Engineer: The target is a DUF6504 domain-containing protein, with this sequence: MKPSGFNPKARWDRHIPEDADASQQELLDEKIKVLAFFNSGKILPRLFIWRDKKYRVRATTYAWQERQGAETINRFSVYTGSDLYQLSFSNTTYGWRLDKILT

The starting minibinder is: MRYYAFREKGGDIVAYVKPPPDGDAISYIAPFLVGDIPVYFSFVEKDPDKAEQFMKDALEVVAEETGVEYELIELEREENLKLFYKNARLLN

Backbone model:
């Protein structure tokens, strides 16, 4: 876990709805299963299953919300000890997705 | 379709796994408190064996992070519905 110095690559304003032709990001957009804690009004993903493999969340490095049409999507940058992953949670469907790997 | 609950080891049922709607399974929304931390499972899974395995893996993480061990209990459909509606009233 990084106690200070946010990972600059996880900065949201550089990765969201710039034109899709930014082309540097591979979108996976795959359904996942997530265990989350709710603490002080925040959603804290702790474990997710992607392609039948377990990924333990060590830290949520950044969290933000986006509006897509009428719905709100919660996004999370999470560190698993090896890589950063961007997860999303829909307040409408209550499903979780792995958006992409952040490297 | 399988119906599940979580039982504190040596204790009572503390949470119920909401049955999935038509289509995809959805997150279960019956939070329970571990100390003062609300915990719930949020997932979409059509394969009941994979859903069961996920819940077991998740309860291990809960035990590691909170020190409280929970068991996964499979319920009969009728029993699940009675308990689910009772606890839904308590959550509201």
């Amino acid at each position: 876990m990084k106690p200070s110095g946010f990972n600059p690559k996880a900065r949201w304003d550089r990765h969201i709805p710039e034109d899709a032709d930014a082309s540097q990001q591979e979108l996976l957009d795959e359904k996942i299963k997530v265990l989350a804690f709710f603490n002080s009004g925040k959603i804290l993903p702790r474990l997710f299953i992607w392609r039948d493999k377990k990924y333990r969340v060590r830290a949520t490095t950044y969290a933000w919300q986006e509006r897509q049409g009428a719905e709100t999507i919660n996004r999370f940058s999470v560190y698993t000890g090896s890589d950063l992953y961007q997860l999303s949670f829909s307040n409408t469907t209550y499903g979780w997705r792995l958006d992409k790997i952040l490297t | 379709m399988r119906y599940y609950a979580f039982r504190e080891k040596g204790g009572d049922i503390v949470a119920y796994v909401k049955p999935p709607p038509d289509g995809d399974a959805i997150s279960y929304i019956a939070p329970f408190l571990v100390g003062d931390i609300p915990v719930y499972f949020s997932f979409v899974e059509k394969d009941p064996d994979k859903a069961e395995q996920f819940m077991k893996d998740a309860l291990e993480v809960v035990a590691e992070e909170t020190g409280v061990e929970y068991e996964l209990i499979e319920l009969e459909r009728e029993e699940n519905l009675k308990l689910f509606y009772k606890n839904a009233r308590l959550l509201n």

Analyst: Every structure and outcome here is a model's prediction rather than a measurement.

Engineer: The first trial is F54N. In binder helix 1, F54 rests against target K33, V34, L35 and I49. How does the variant stack up against the starting design?

Analyst: Far behind on predicted binding, so the start remains the reference. No reliable complex emerges, probably because small, polar asparagine cannot cover that hydrophobic patch.

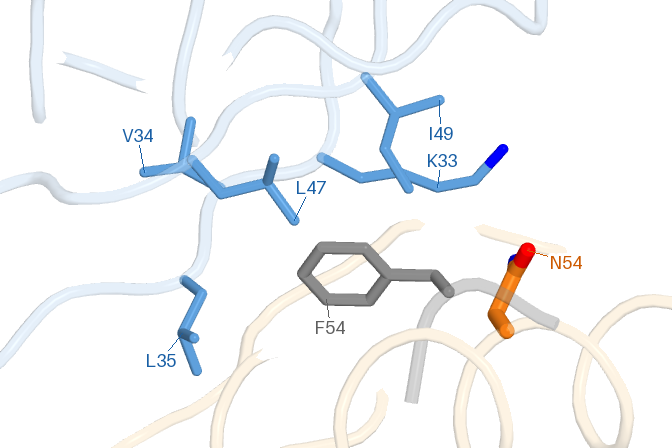
F54N beside target K33, V34, L35, L47 and I49, with the old side chain gray, the new one orange and target residues blue. The close-ups each come from a single predicted structure, whose polar contacts are dashed; only those that persist from model to model count as bonds in the text.

Engineer: D24Y changes a binder loop residue with no steady target contact. Is it enhancing, neutral or detrimental?

Analyst: Neutral for predicted affinity, and not kept. Tyrosine finds no lasting partner either.

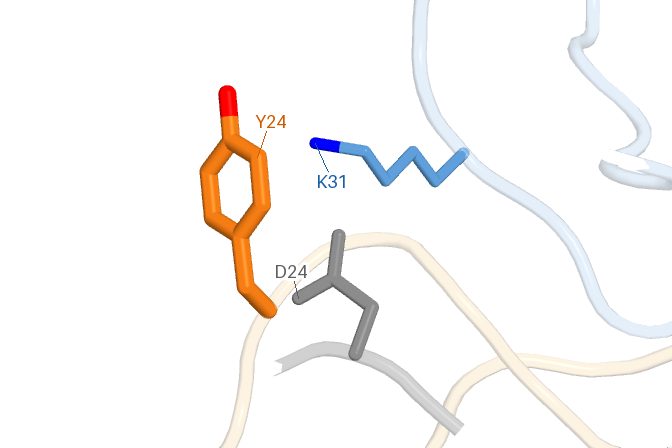
D24Y, shown with target K31.

Engineer: Binder F43, in strand 4, touches target K33, while binder E64, in helix 1, forms a salt bridge with target R56. Is binding better with F43W/E64A?

Analyst: No, it is predicted to be far worse, with no dependable placement on the target. The bulkier ring, the missing charge or both could be responsible.

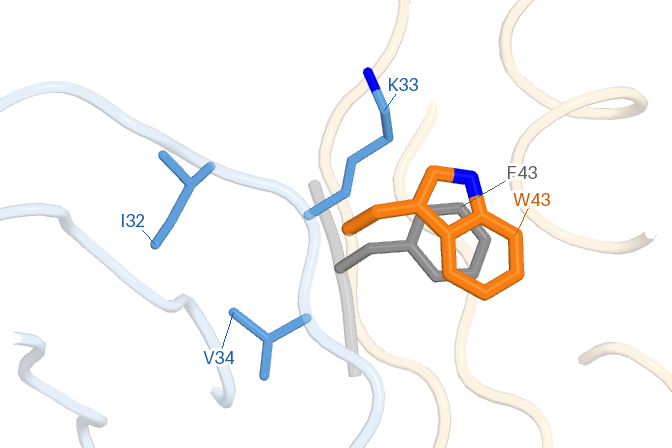
F43W beside target I32, K33 and V34.

Engineer: Next is Y40L/E79G. In strand 4, binder Y40 shares a backbone hydrogen bond with target A36 and touches target F38. Binder loop residue E79 has no steady contact. How does this compare?

Analyst: Ahead on predicted binding, making it the new reference. L40 keeps both interactions and adds target F89. Binder S42, V44 and L91 gain packing against target Y94, K31 and F38, respectively. Leucine may fit better among the aromatic rings, though its effect cannot be separated from E79G.

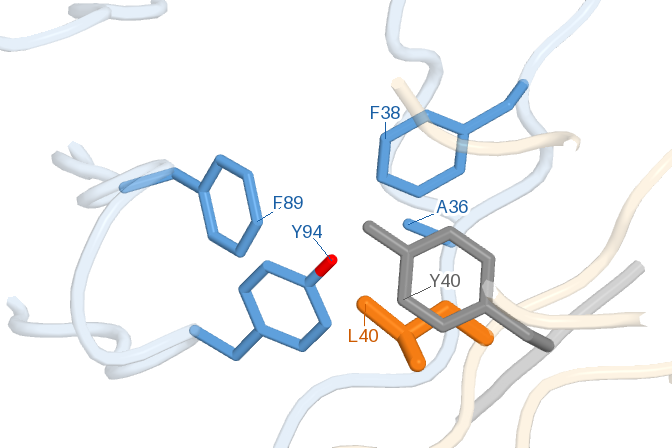
Y40L among target A36, F38, F89 and Y94.

Engineer: L40F/E65D replaces that leucine along with E65 in binder helix 1, which touches target F37 and forms salt bridges with target R46 and R56. How would you classify it?

Analyst: Detrimental to predicted affinity. D65 keeps those contacts. F40 retains the backbone bond and target F89, but trades target F38 for packing against A36, I43 and W96. Binder S42 and L91 stop packing against target Y94. The ring may shift the fit, or the shorter acid may reach less comfortably.

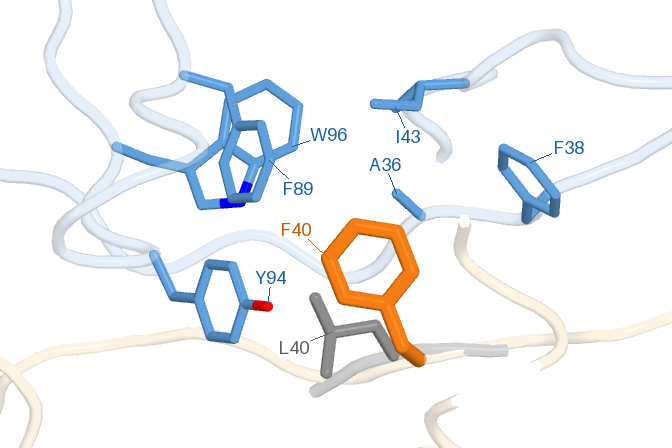
L40F among target A36, F38, I43, F89, Y94 and W96.

Engineer: Does E45R/E65Q improve binding? It changes the same E65, plus binder loop residue E45, which pairs with target K33.

Analyst: No, the prediction is far worse, without a trustworthy bound arrangement. Both changes remove acids facing positive target residues, and arginine may add repulsion, but their separate effects are unknown.

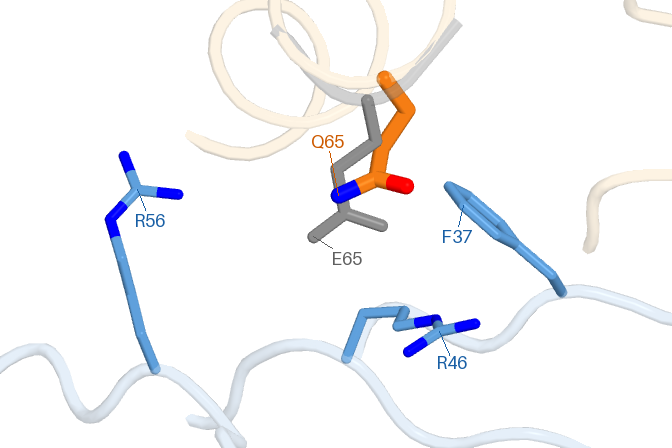
E65Q beside target F37, R46 and R56.

Engineer: Binder V39, in strand 4, lies against target F37. Where does V39S stand against the reference?

Analyst: Far behind on modelled binding. Serine still touches that ring, but binder E65 no longer does, and binder S42 and L91 lose packing with target Y94. A small polar group probably supports this hydrophobic junction poorly.

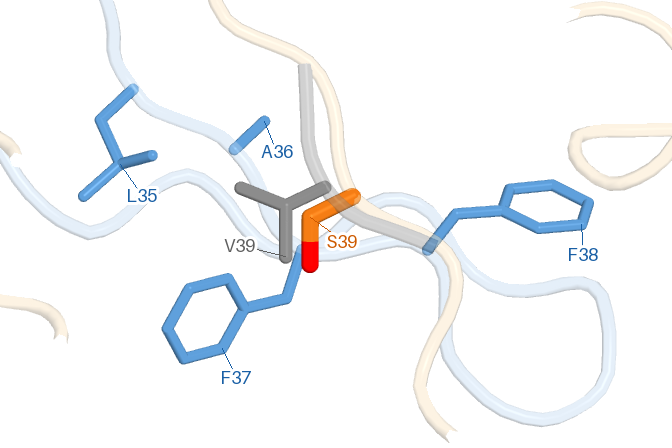
V39S beside target L35, A36, F37 and F38.

Engineer: In helix 2, binder L91 touches target F38 and Y94. What is the effect of L91S?

Analyst: Detrimental to computed affinity. Serine holds no steady contact, suggesting that leucine's nonpolar reach matters here.

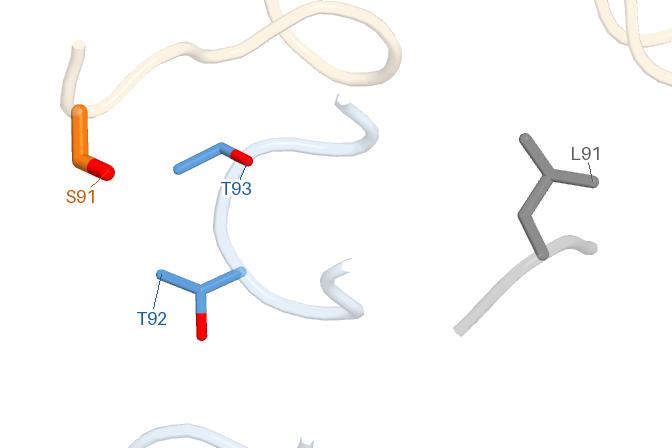
L91S with target T92 and T93, the old binder overlaid on the new pose.

Engineer: Binder A58, in helix 1, sits against target L35. Is binding better with A58V?

Analyst: No, it is expected to be far worse. Valine still meets target L35, but binder T66 loses target F37. The branched side chain may push the helix away from a tight fit.

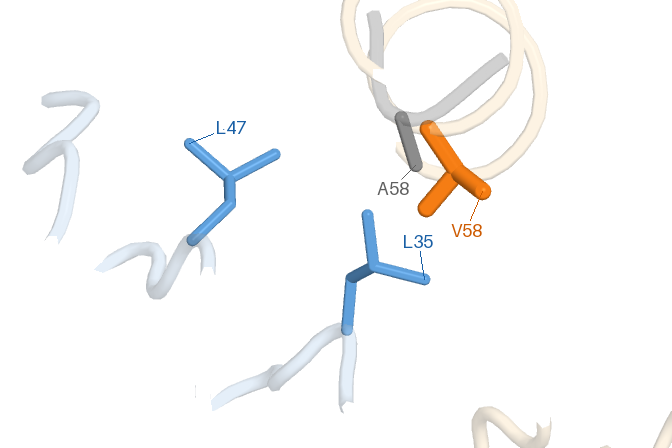
A58V beside target L35 and L47.

Engineer: I13V/N92Q changes two binder loop residues, neither in steady contact with the target. How does it stack up?

Analyst: Roughly level in predicted binding, so the reference stays. Neither replacement engages the target, and binder L91 loses target Y94 at no evident cost.

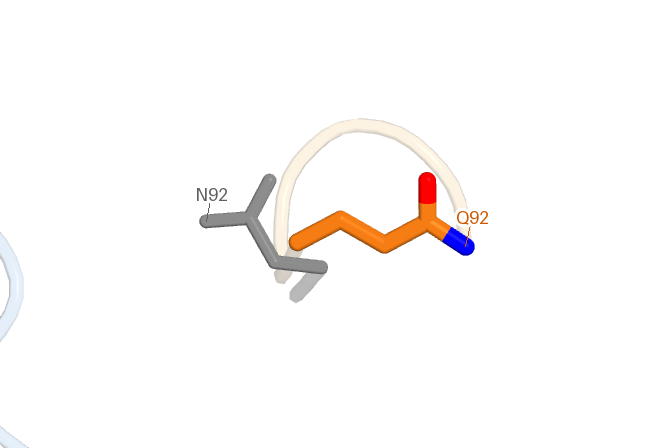
N92Q, with no target residue close enough to draw.

Engineer: D57M replaces an acid in binder helix 1 that both touches target K54 and forms a salt bridge with it. Enhancing, neutral or detrimental?

Analyst: Neutral in the prediction, and not kept. Methionine preserves the packing without the charge, so this salt bridge appears dispensable.

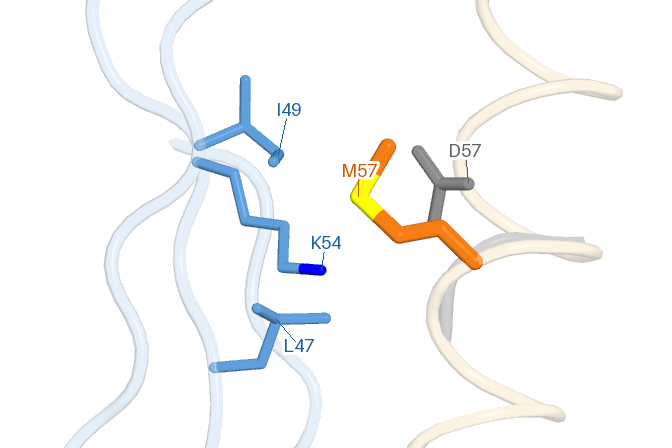
D57M beside target L47, I49 and K54.

Engineer: Binder V62, also in helix 1, contacts target L35. Does V62M help?

Analyst: No, predicted binding is far worse. Methionine reaches target L35 and F37, while binder T66 loses its contact with that ring. The longer side chain may crowd the interface.

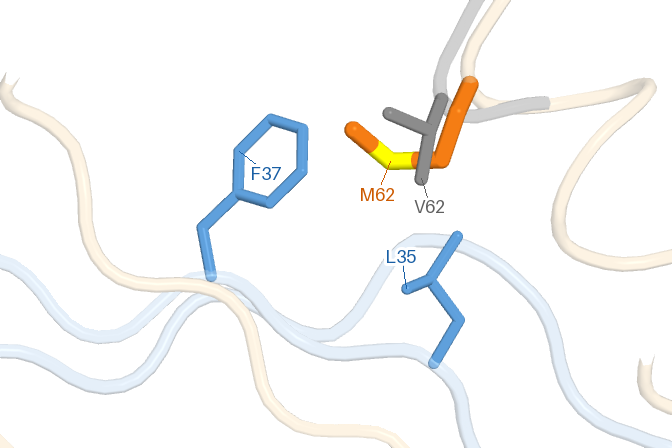
V62M beside target L35 and F37.

Engineer: In the reference, binder F54 covers target K33, V34, L47 and I49, and binder L91 meets target F38 and Y94. How does F54V/L91W compare?

Analyst: Far behind on computed binding. V54 retains only target K33 and I49, and W91 only target F38. Binder F41 gains target V34, while binder S42 loses packing with target Y94. Reduced coverage at either changed site could explain the drop.

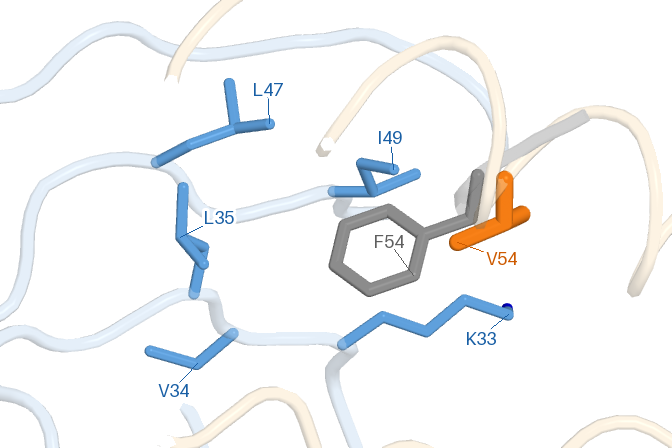
F54V beside target K33, V34, L35, L47 and I49.

Engineer: Binder K50, in helix 1, forms a salt bridge with target D52. How would you classify K50R?

Analyst: Neutral for modelled affinity, so lysine stays. Arginine keeps the bridge, suggesting either positive side chain serves, although binder S42 loses packing with target Y94.

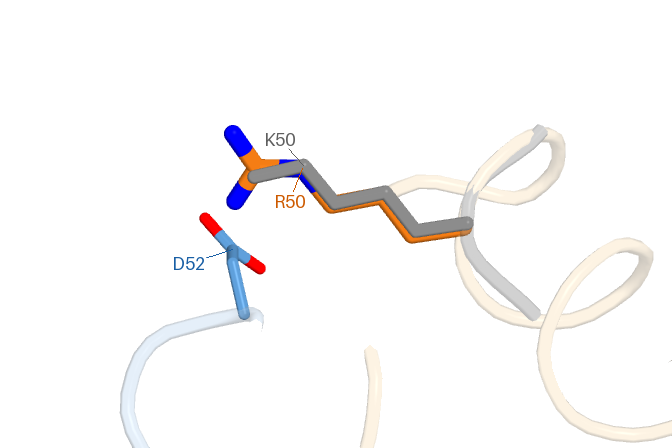
K50R beside target D52.

Engineer: S42V/F54Q changes binder F54 again, on its hydrophobic patch, along with S42 in strand 4. That serine touches target Y94 and hydrogen-bonds to its backbone and to target W96. Is binding better?

Analyst: No, it is predicted to be far worse, and no convincing complex forms. Valine lacks the bonding hydroxyl and glutamine lacks the nonpolar ring, so either loss could contribute.

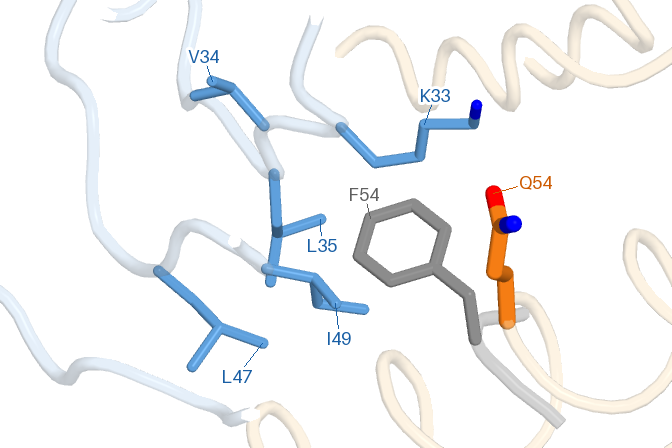
F54Q beside target K33, V34, L35, L47 and I49.

Engineer: Binder A88, in helix 2, only grazes target Y94. How does A88L fare against the reference?

Analyst: Far ahead on predicted binding, and it becomes the reference. Leucine settles against target Y94, probably filling space that alanine leaves open. Binder I37 gains target N39, while binder S42 gives up packing with target Y94.

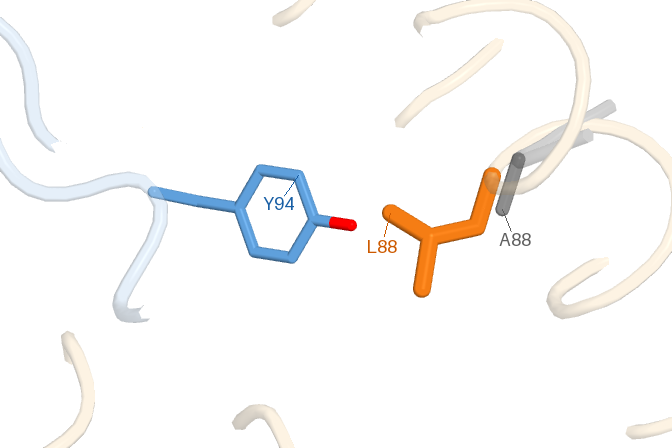
A88L beside target Y94.

Engineer: L88M replaces that leucine resting on target Y94. Enhancing, neutral or detrimental?

Analyst: Detrimental to expected affinity. Methionine still touches the tyrosine, but binder I29, L40 and L91 all lose it, even as binder F54 gains target L47. Leucine's branched shape may hold the cluster together better.

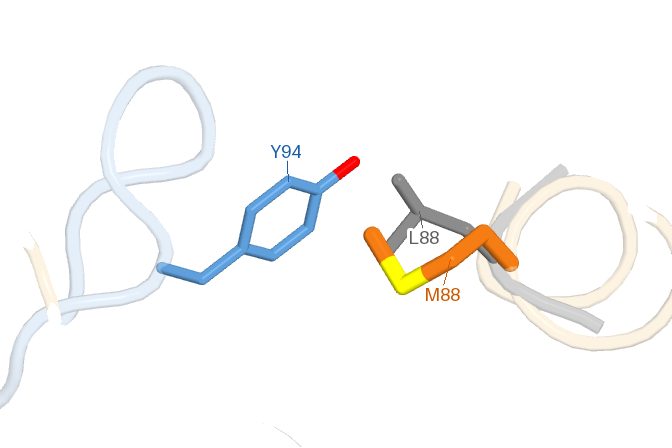
L88M beside target Y94.

Engineer: Binder F41, in strand 4, lies against target L35. Does the design bind better with F41I?

Analyst: Yes, predicted binding is better, and the change is kept. Isoleucine maintains that contact, binder S42 gains a hydrogen bond to target W96, and binder F54 and V62 pick up target L47 and F37, respectively. A smaller side chain suited to strands may let its neighbors settle closer.

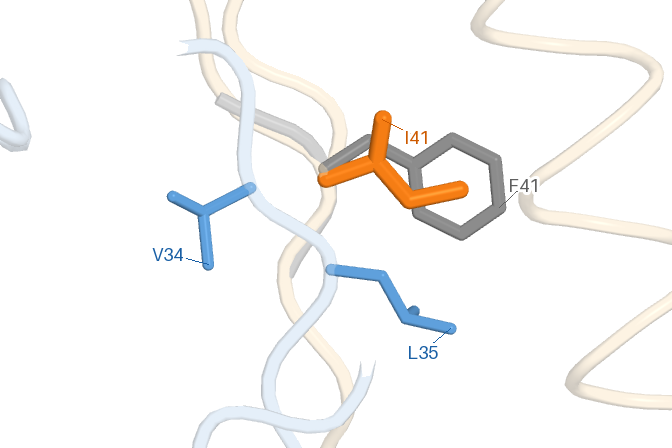
F41I beside target V34 and L35.

Engineer: Which design is best overall?

Analyst: The one carrying Y40L/F41I/E79G/A88L. It is predicted to bind far better than the start, with a confidently modelled interface: MRYYAFREKGGDIVAYVKPPPDGDAISYIAPFLVGDIPVLISFVEKDPDKAEQFMKDALEVVAEETGVEYELIELEREGNLKLFYKNLRLLN

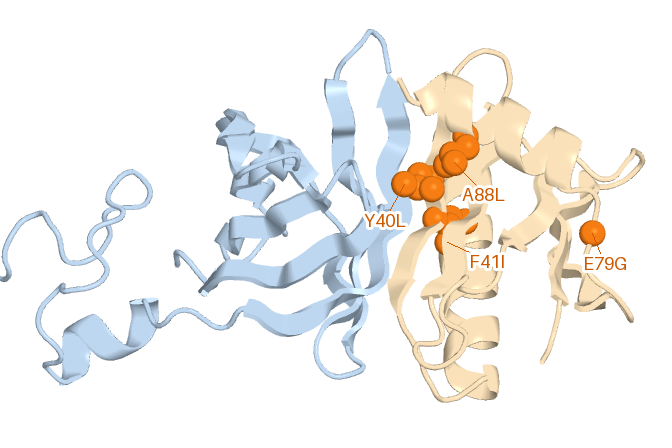
The final complex, with the target pale blue, the binder pale orange and side chains that differ from the start as orange spheres.

Engineer: What does this target want from a binder?

Analyst: The predictions favor a strand whose backbone at binder positions 38, 40 and 42 pairs with target F38, A36 and V34. Along it, they favor aliphatic side chains: V39, I41 and probably L40. Binder S42 supplies hydrogen bonds, though no trial isolates its value.

In the binder's helices, they favor phenylalanine at 54 over the patch around target V34 and I49, compact A58 and V62 against target L35, and leucines at 88 and 91 around target Y94. Acids at binder 45, 64 and 65 seem worth keeping opposite target K33, R46 and R56, although that evidence comes from paired changes. The charge at binder 57 appears optional, and either lysine or arginine suits 50.

They disfavor polar replacements at binder 39, 54 and 91, extra bulk at 58 and 62, and alanine or methionine in place of leucine at 88.